The target is a lipoyl-binding domain-containing protein from Ketogulonicigenium vulgare.

Target sequence: MFTAAQRDTLLDVMRRTGTTAIYLRDGDKRLSLTLGGEAPAIHRPSQTQAAVSPAIGRVLPRGLDDGLAALQVGDAVNKGEVLVYVAQGLIRHPVTAPVTGTLATLTEAAIVGFGDTIATLTEQGA

Starting minibinder: SRMYRLQLDADNNVLPDPEVPMSPALRERLSAIFRLFPKLDEAVVRDKDGNIYTAIRDANGRVWLRPN

Co-folded model of the target and the binder:
């Protein structure tokens, strides 16, 4: 729980920095403040988007031989970033993030079909 | 828009970075917030012009900015 002293300090920061609304999340604790009391609170729609397999094939993780860092659930990713590969014979099909967001799920399947969900992303701050 | 990696110093001030589209005012605003709440998972701020900026801490502790 956020304290009254913390709230008052935040209001001073908001006034000093020209900030009219804030939303803070610290674990399970949340705080939303507005200056003037008339502006709507920050609305934070959270949308889940899926990255799907472009092919039938074997799922290969990124980060083994492509110069990328290993990927794990909870990581921030940008639109277009490679998430995994689907290997079909000699061809590796990159599966890329359809949106900027955080990785919510990543398939554990060894083999996937065309259109199978590979990963889901939570898009924030749209 | 994309997310940009932020670097914080030992006192939790957001360091300047020419690769990040972050005004001095936004940097000061985020620094003040992170000094108050060093472990904060998410901060969303709206400025007087209505621009919304999101800072998040990912599962590995890396801090990111999503500009408006």
């Amino acid at each position: 729980m956020f304290t009254a002293a913390q709230r008052d300090t935040l209001l001073d920061v908001m006034r000093r920095t020209g900030t009219t609304a804030i939303y803070l999340r610290d674990g399970d604790k949340r705080l939303s403040l507005t200056l003037g009391g008339e502006a709507p609170a920050i609305h934070r729609p959270s949308q889940t988007q899926a990255a799907v397999s472009p092919a039938i094939g074997r799922v290969l993780p990124r980060g083994l031989d492509d110069g990328l860092a290993a990927l794990q659930v909870g990581d921030a990713v940008n639109k277009g970033e490679v998430l995994v590969y689907v290997a079909q014979g000699l061809i590796r099909h990159p599966v890329t993030a359809p949106v900027t967001g955080t990785l919510a799920t990543l398939t554990e399947a060894a083999i996937v079909g065309f259109g199978d969900t590979i990963a889901t992303l939570t898009e924030q701050g749209a | 828009s994309r997310m940009y990696r932020l670097q914080l110093d030992a006192d939790n001030n957001v360091l300047p970075d020419p690769e990040v589209p972050m005004s001095p005012a936004l940097r000061e605003r985020l620094s003040a917030i992170f000094r108050l709440f060093p472990k904060l998972d998410e901060a969303v701020v709206r400025d007087k012009d209505g621009n919304i900026y999101t800072a998040i801490r990912d599962a590995n502790g890396r801090v990111w900015l999503r500009p408006n």

Every structure and outcome here is a computer's prediction of the interface, with nothing measured at the bench.

## Round 1: Position 47

What does p.Asp47Glu do? In the binder's first strand, Asp47 hydrogen-bonds through its backbone to target Thr20.

Result: The swap is predicted to be damaging. Glu47 loses that bond and only grazes target Gly18 and Thr20. The charge is unchanged, so the extra length is the likely problem.

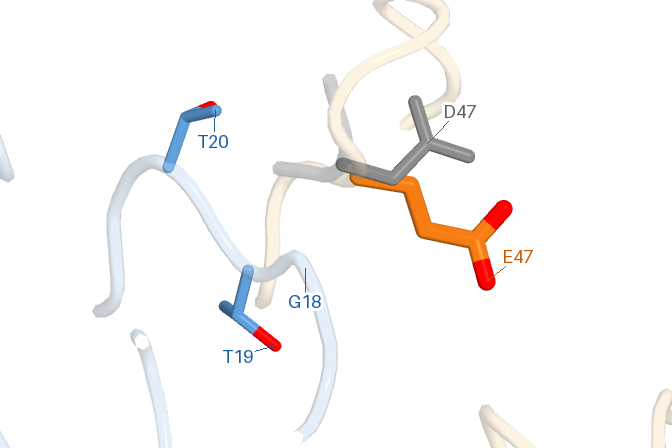
p.Asp47Glu beside target Gly18, Thr19 and Thr20, with the old side chain gray, the new one orange and the target blue. Only one of the repeated predictions is pictured each time, with dashes for its possible hydrogen bonds; the discussion ignores those that don't recur across predictions.

## Round 2: Positions 40 and 54

How does p.Leu40Tyr + p.Thr54Leu fare? The binder's loop residue Leu40 rests against target Leu24, Arg25 and Asp26, while its second-strand Thr54 hardly reaches the target.

Result: The pair is predicted to be severely damaging. No reliable binding arrangement emerges. Tyrosine may be too bulky here, but either swap could be responsible.

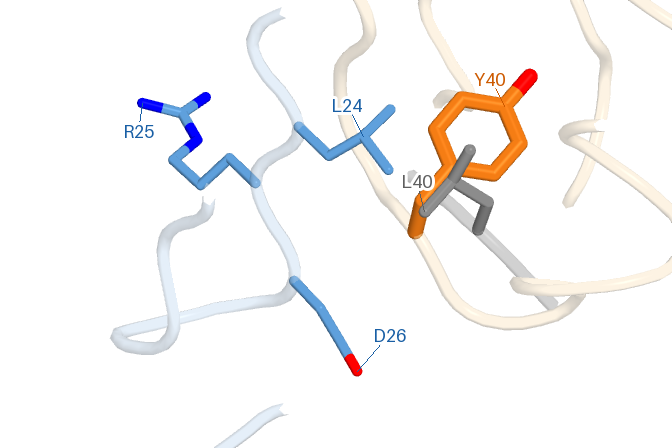
p.Leu40Tyr with target Leu24, Arg25 and Asp26.

## Round 3: Positions 42 and 58

What follows from p.Glu42Asn + p.Asp58Leu? Binder Glu42 pairs backbones with target Arg25 and forms salt bridges to it and to target Arg44. Binder Asp58 lies near the similarly charged target Asp75.

Result: This combination is predicted to be very damaging. The binder shifts, Asn42 keeps only the backbone pairing, and Leu58 meets target Ala50 and Val52. Losing the salt bridges may outweigh any relief from repulsion.

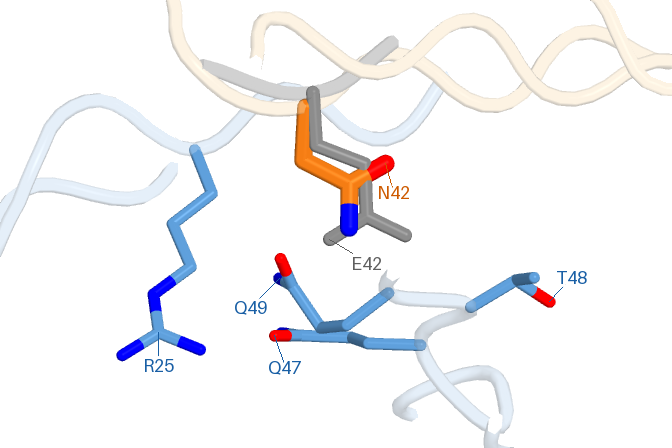
p.Glu42Asn, with the old binder laid onto the new pose, and target Arg25, Gln47, Thr48 and Gln49.

## Round 4: Position 66

What about p.Arg66His? From the binder's third strand, Arg66 forms a salt bridge with target Glu123 and hydrogen-bonds to the backbone of target Thr100 and Gln124.

Result: Histidine is predicted to be tolerated, with no real change. It makes no lasting target contact, which suggests that arginine's bonds contribute little.

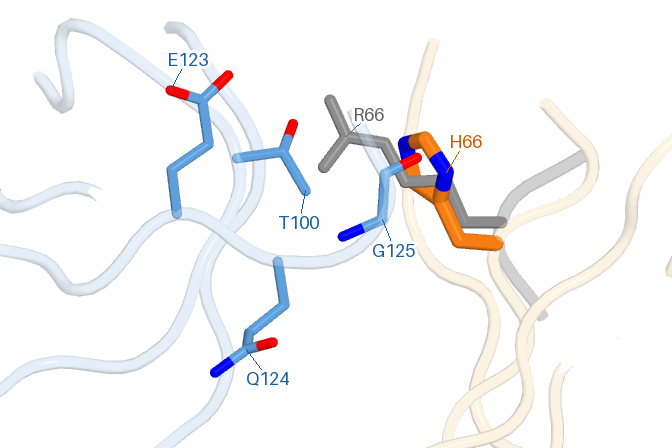
p.Arg66His with target Thr100, Glu123, Gln124 and Gly125.

## Round 5: Positions 36 and 59

Where does p.Leu36Tyr + p.Ala59Ile lead? The binder's helical Leu36 touches target Thr9 and Leu10, and its loop residue Ala59 pairs backbones with target Gly74.

Result: The design holds level, and the swaps are predicted to be tolerated. Tyr36 lies on target Thr9 and Val13, while Ile59 keeps the backbone bond. Both sites apparently have room for larger side chains.

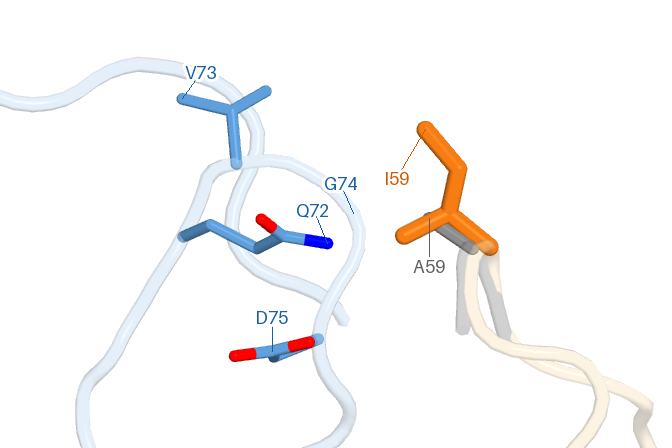
p.Ala59Ile with target Gln72, Val73, Gly74 and Asp75.

## Round 6: Position 48

Does p.Lys48Arg matter? Binder Lys48, in a loop, makes a backbone hydrogen bond with target Gly18.

Result: Arginine is predicted to be tolerated, without a gain. It adds packing against target Gly18 and preserves both the bond and the positive charge, probably explaining the similar outcome.

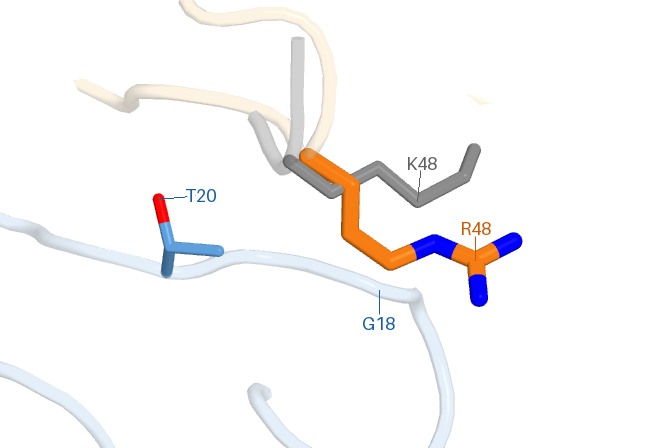
p.Lys48Arg with target Gly18 and Thr20.

## Round 7: Positions 42 and 46

What happens with p.Glu42Val + p.Arg46Tyr? Binder Glu42 has its salt bridges to target Arg25 and Arg44. Along the same strand, Arg46 pairs backbones with target Thr20 and Ala21, and its side chain hydrogen-bonds to target Thr20 and Pro40.

Result: Together they are predicted to be highly damaging. Backbone pairing survives, but the side-chain bonds vanish and the binder moves. As in round 3, suspicion falls on the missing glutamate, though neither round isolates it.

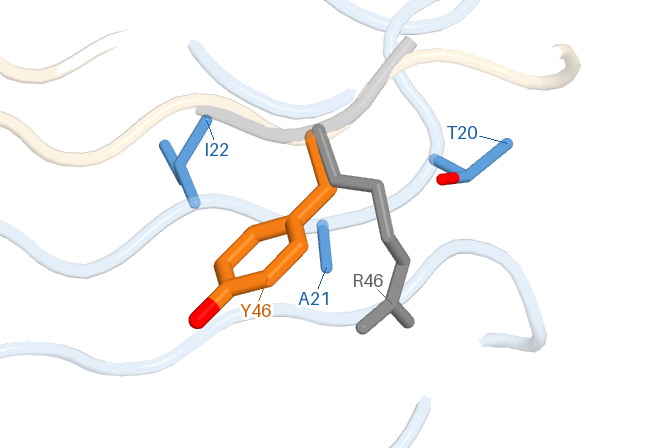
p.Arg46Tyr, with the old binder laid onto the new pose, and target Thr20, Ala21 and Ile22.

## Round 8: Positions 29 and 37

What comes of p.Arg29Met + p.Phe37Ile? On the binder's helix, Arg29 hydrogen-bonds to target Thr17 and Thr19. In the following loop, Phe37 touches target Phe2, Gln6, Leu10 and Leu24.

Result: The pair is predicted to be advantageous, and this becomes the best design so far. Met29 settles against target Val13, Met14 and Thr19, and Ile37 against target Phe2 and Asp26. Flexible, nonpolar methionine plausibly suits that greasy patch, although this round cannot divide the credit.

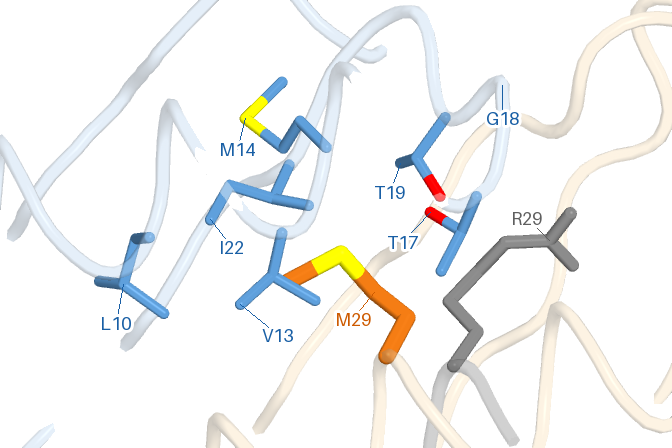
p.Arg29Met with target Leu10, Val13, Met14, Thr17, Gly18, Thr19 and Ile22.

## Round 9: Position 46

With Met29 and Ile37 carried forward, what does p.Arg46Ala do? Binder Arg46 still pairs with target Thr20 and Ala21, its side chain now bonding to target Thr20 and Ala39.

Result: Alanine is predicted to be advantageous and joins the best design so far. The backbone bonds remain, while binder Val45 and Asp47 regain contacts with target Thr19 and Thr20, respectively. A small side chain may let the strands sit together more comfortably.

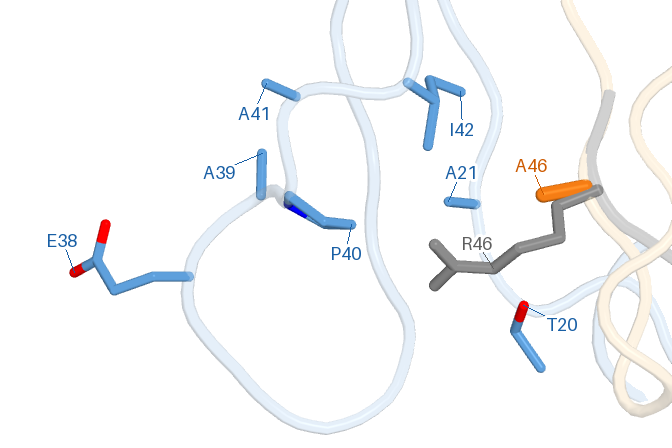
p.Arg46Ala with target Thr20, Ala21 and Glu38 through Ile42.

## Round 10: Positions 25 and 33

How does the binder's helix respond to p.Ala25Val + p.Ile33Phe? Its Ala25 touches target Thr17, and its Ile33 touches target Leu24.

Result: These swaps are predicted to be strongly damaging. Val25 stays on target Thr17 and Phe33 additionally reaches target Leu10 and Ile22, but binder Val45 loses target Ile22. The ring may crowd its neighbors, or valine, a poor helix former, may be at fault.

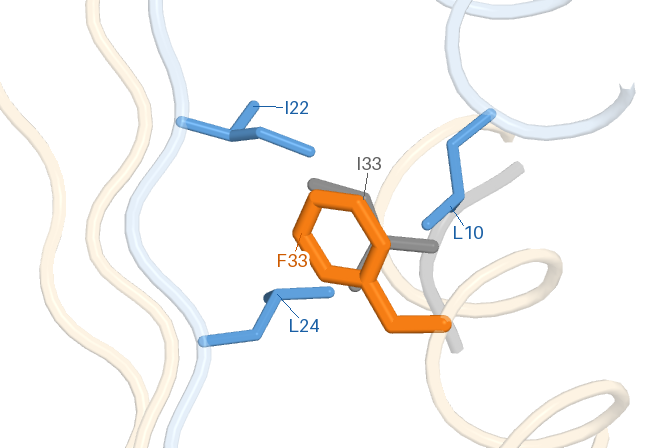
p.Ile33Phe with target Leu10, Ile22 and Leu24.

## Round 11: Position 40

What is the effect of p.Leu40Ile? Binder Leu40 lies along target Leu24, Arg25 and Asp26.

Result: Little changes, so the swap is predicted to be tolerated. Ile40 touches only target Leu24, hinting that this hydrophobic contact is the one that counts.

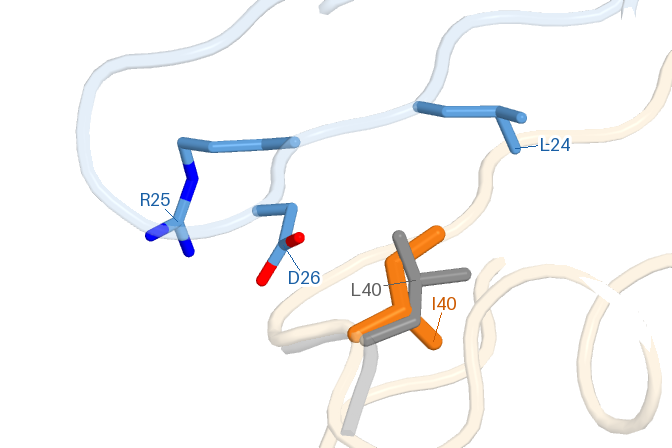
p.Leu40Ile with target Leu24, Arg25 and Asp26.

## Round 12: Position 29

What if p.Met29Arg restores the starting residue? Binder Met29 currently nestles against target Val13, Met14, Thr17 and Thr19.

Result: The reversal is predicted to be severely damaging. Arginine recovers its hydrogen bonds to the target threonines but gives up target Val13 and Met14. This single swap isolates methionine's value and suggests that nonpolar packing beats hydrogen bonding here.

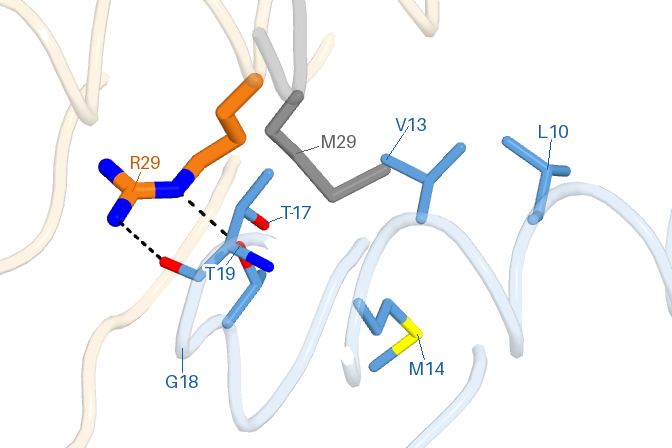
p.Met29Arg with target Leu10, Val13, Met14, Thr17, Gly18 and Thr19.

## Round 13: Position 66

How does p.Arg66Gln compare? Binder Arg66 touches target Thr100 and bonds to target Glu123 and Gln124.

Result: Glutamine is predicted to be tolerated, leaving the design about level. The binder shifts and Gln66 finds no stable partner. As with histidine, the salt bridge looks dispensable.

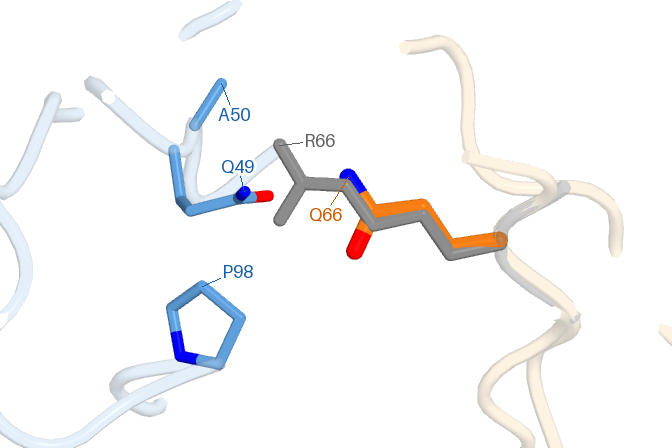
p.Arg66Gln, with the old binder laid onto the new pose, and target Gln49, Ala50 and Pro98.

## Round 14: Positions 3 and 45

What does p.Met3Leu + p.Val45Ile bring? Near the binder's N-terminus, Met3 contacts target Ala76, Asn78, Thr100 and Gly101. In its first strand, Val45 sits on target Thr19 and Ile22.

Result: The pair is predicted to be tolerated, with no clear difference. Leu3 has no persistent contact, while Ile45 retains target Ile22. Methionine's contacts seem optional, and isoleucine probably serves because it branches like valine.

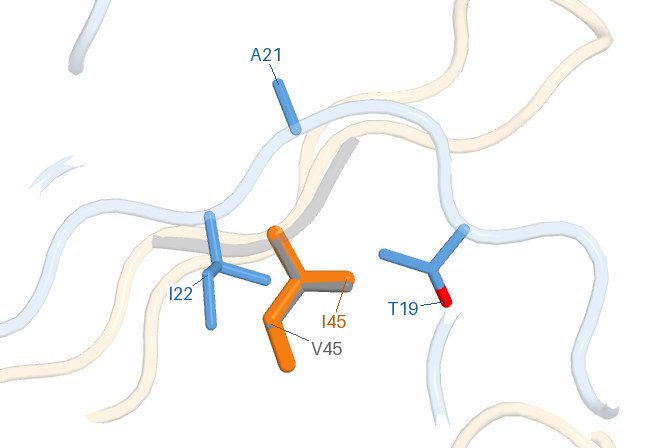
p.Val45Ile, with the old binder laid onto the new pose, and target Thr19, Ala21 and Ile22.

## Round 15: Position 1

What happens at the binder's tip with p.Ser1Phe? Ser1 only brushes target Thr100.

Result: Phenylalanine is predicted to be damaging. It forms no steady contact with the target, and the contacts offer no clear explanation for the decline.

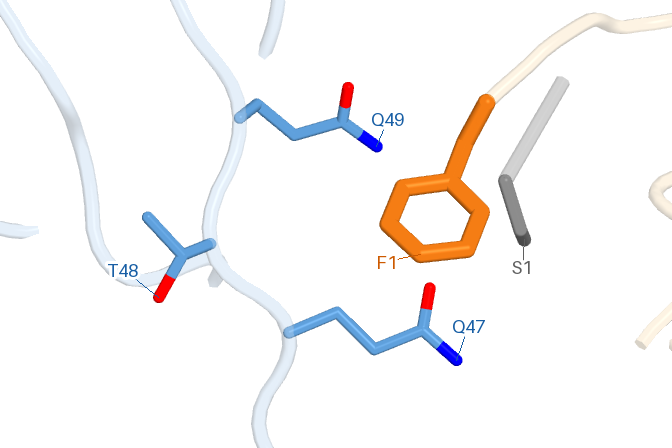
p.Ser1Phe with target Gln47, Thr48 and Gln49.

## Round 16: Position 45

And p.Val45Phe? Binder Val45 packs against target Thr19 and Ile22.

Result: This swap is predicted to be damaging. Phe45 touches the same residues, so the contacts alone do not explain it. A rigid ring may fit poorly where valine and isoleucine are accommodated.

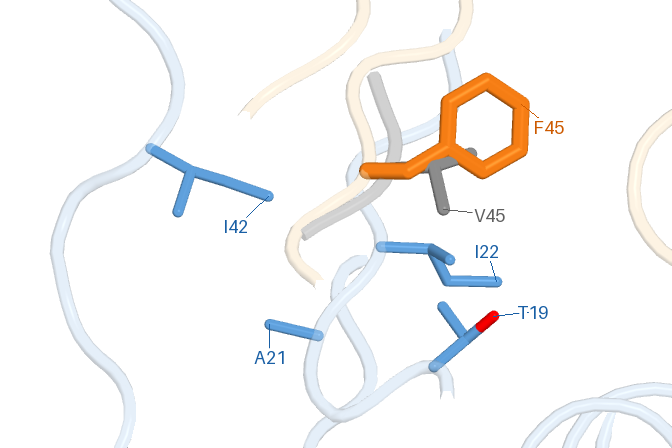
p.Val45Phe with target Thr19, Ala21, Ile22 and Ile42.

## The final design

The best design overall comes from round 9 and carries p.Arg29Met + p.Phe37Ile + p.Arg46Ala. It is predicted to be far better than the start, with a confidently modelled interface.

Final sequence: SRMYRLQLDADNNVLPDPEVPMSPALREMLSAIFRLIPKLDEAVVADKDGNIYTAIRDANGRVWLRPN

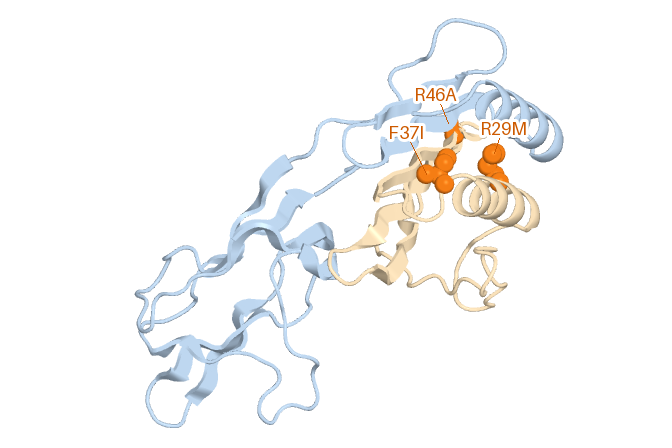
The whole final complex, with the target pale blue, the binder pale orange and the side chains that differ from the start as orange spheres.

## What this target wants

The predictions favor a binder strand, residues 41 to 46, paired with the target's strand from Thr20 to Arg25. Along it and just beyond, they prefer valine or isoleucine at 45, alanine over arginine at 46, and aspartate over glutamate at 47. Acidic Asp41 and Glu42 face target Arg25 and look worth keeping, although the former was never varied and the latter changed only in pairs.

Beside the strand, the predictions favor nonpolar packing: methionine at binder position 29 against target Val13 and Met14, and isoleucine at 33 and leucine or isoleucine at 40 against target Leu24. Binder Ile37 belongs to the best design, but its own contribution is unknown. Binder positions 3, 36, 48, 59 and 66 appear more forgiving.

The changes to avoid, according to the predictions, are arginine at binder position 29 and phenylalanine at 1 or 45. Aromatic rings at 33 and 40 are also suspect, though each arrived with a second swap.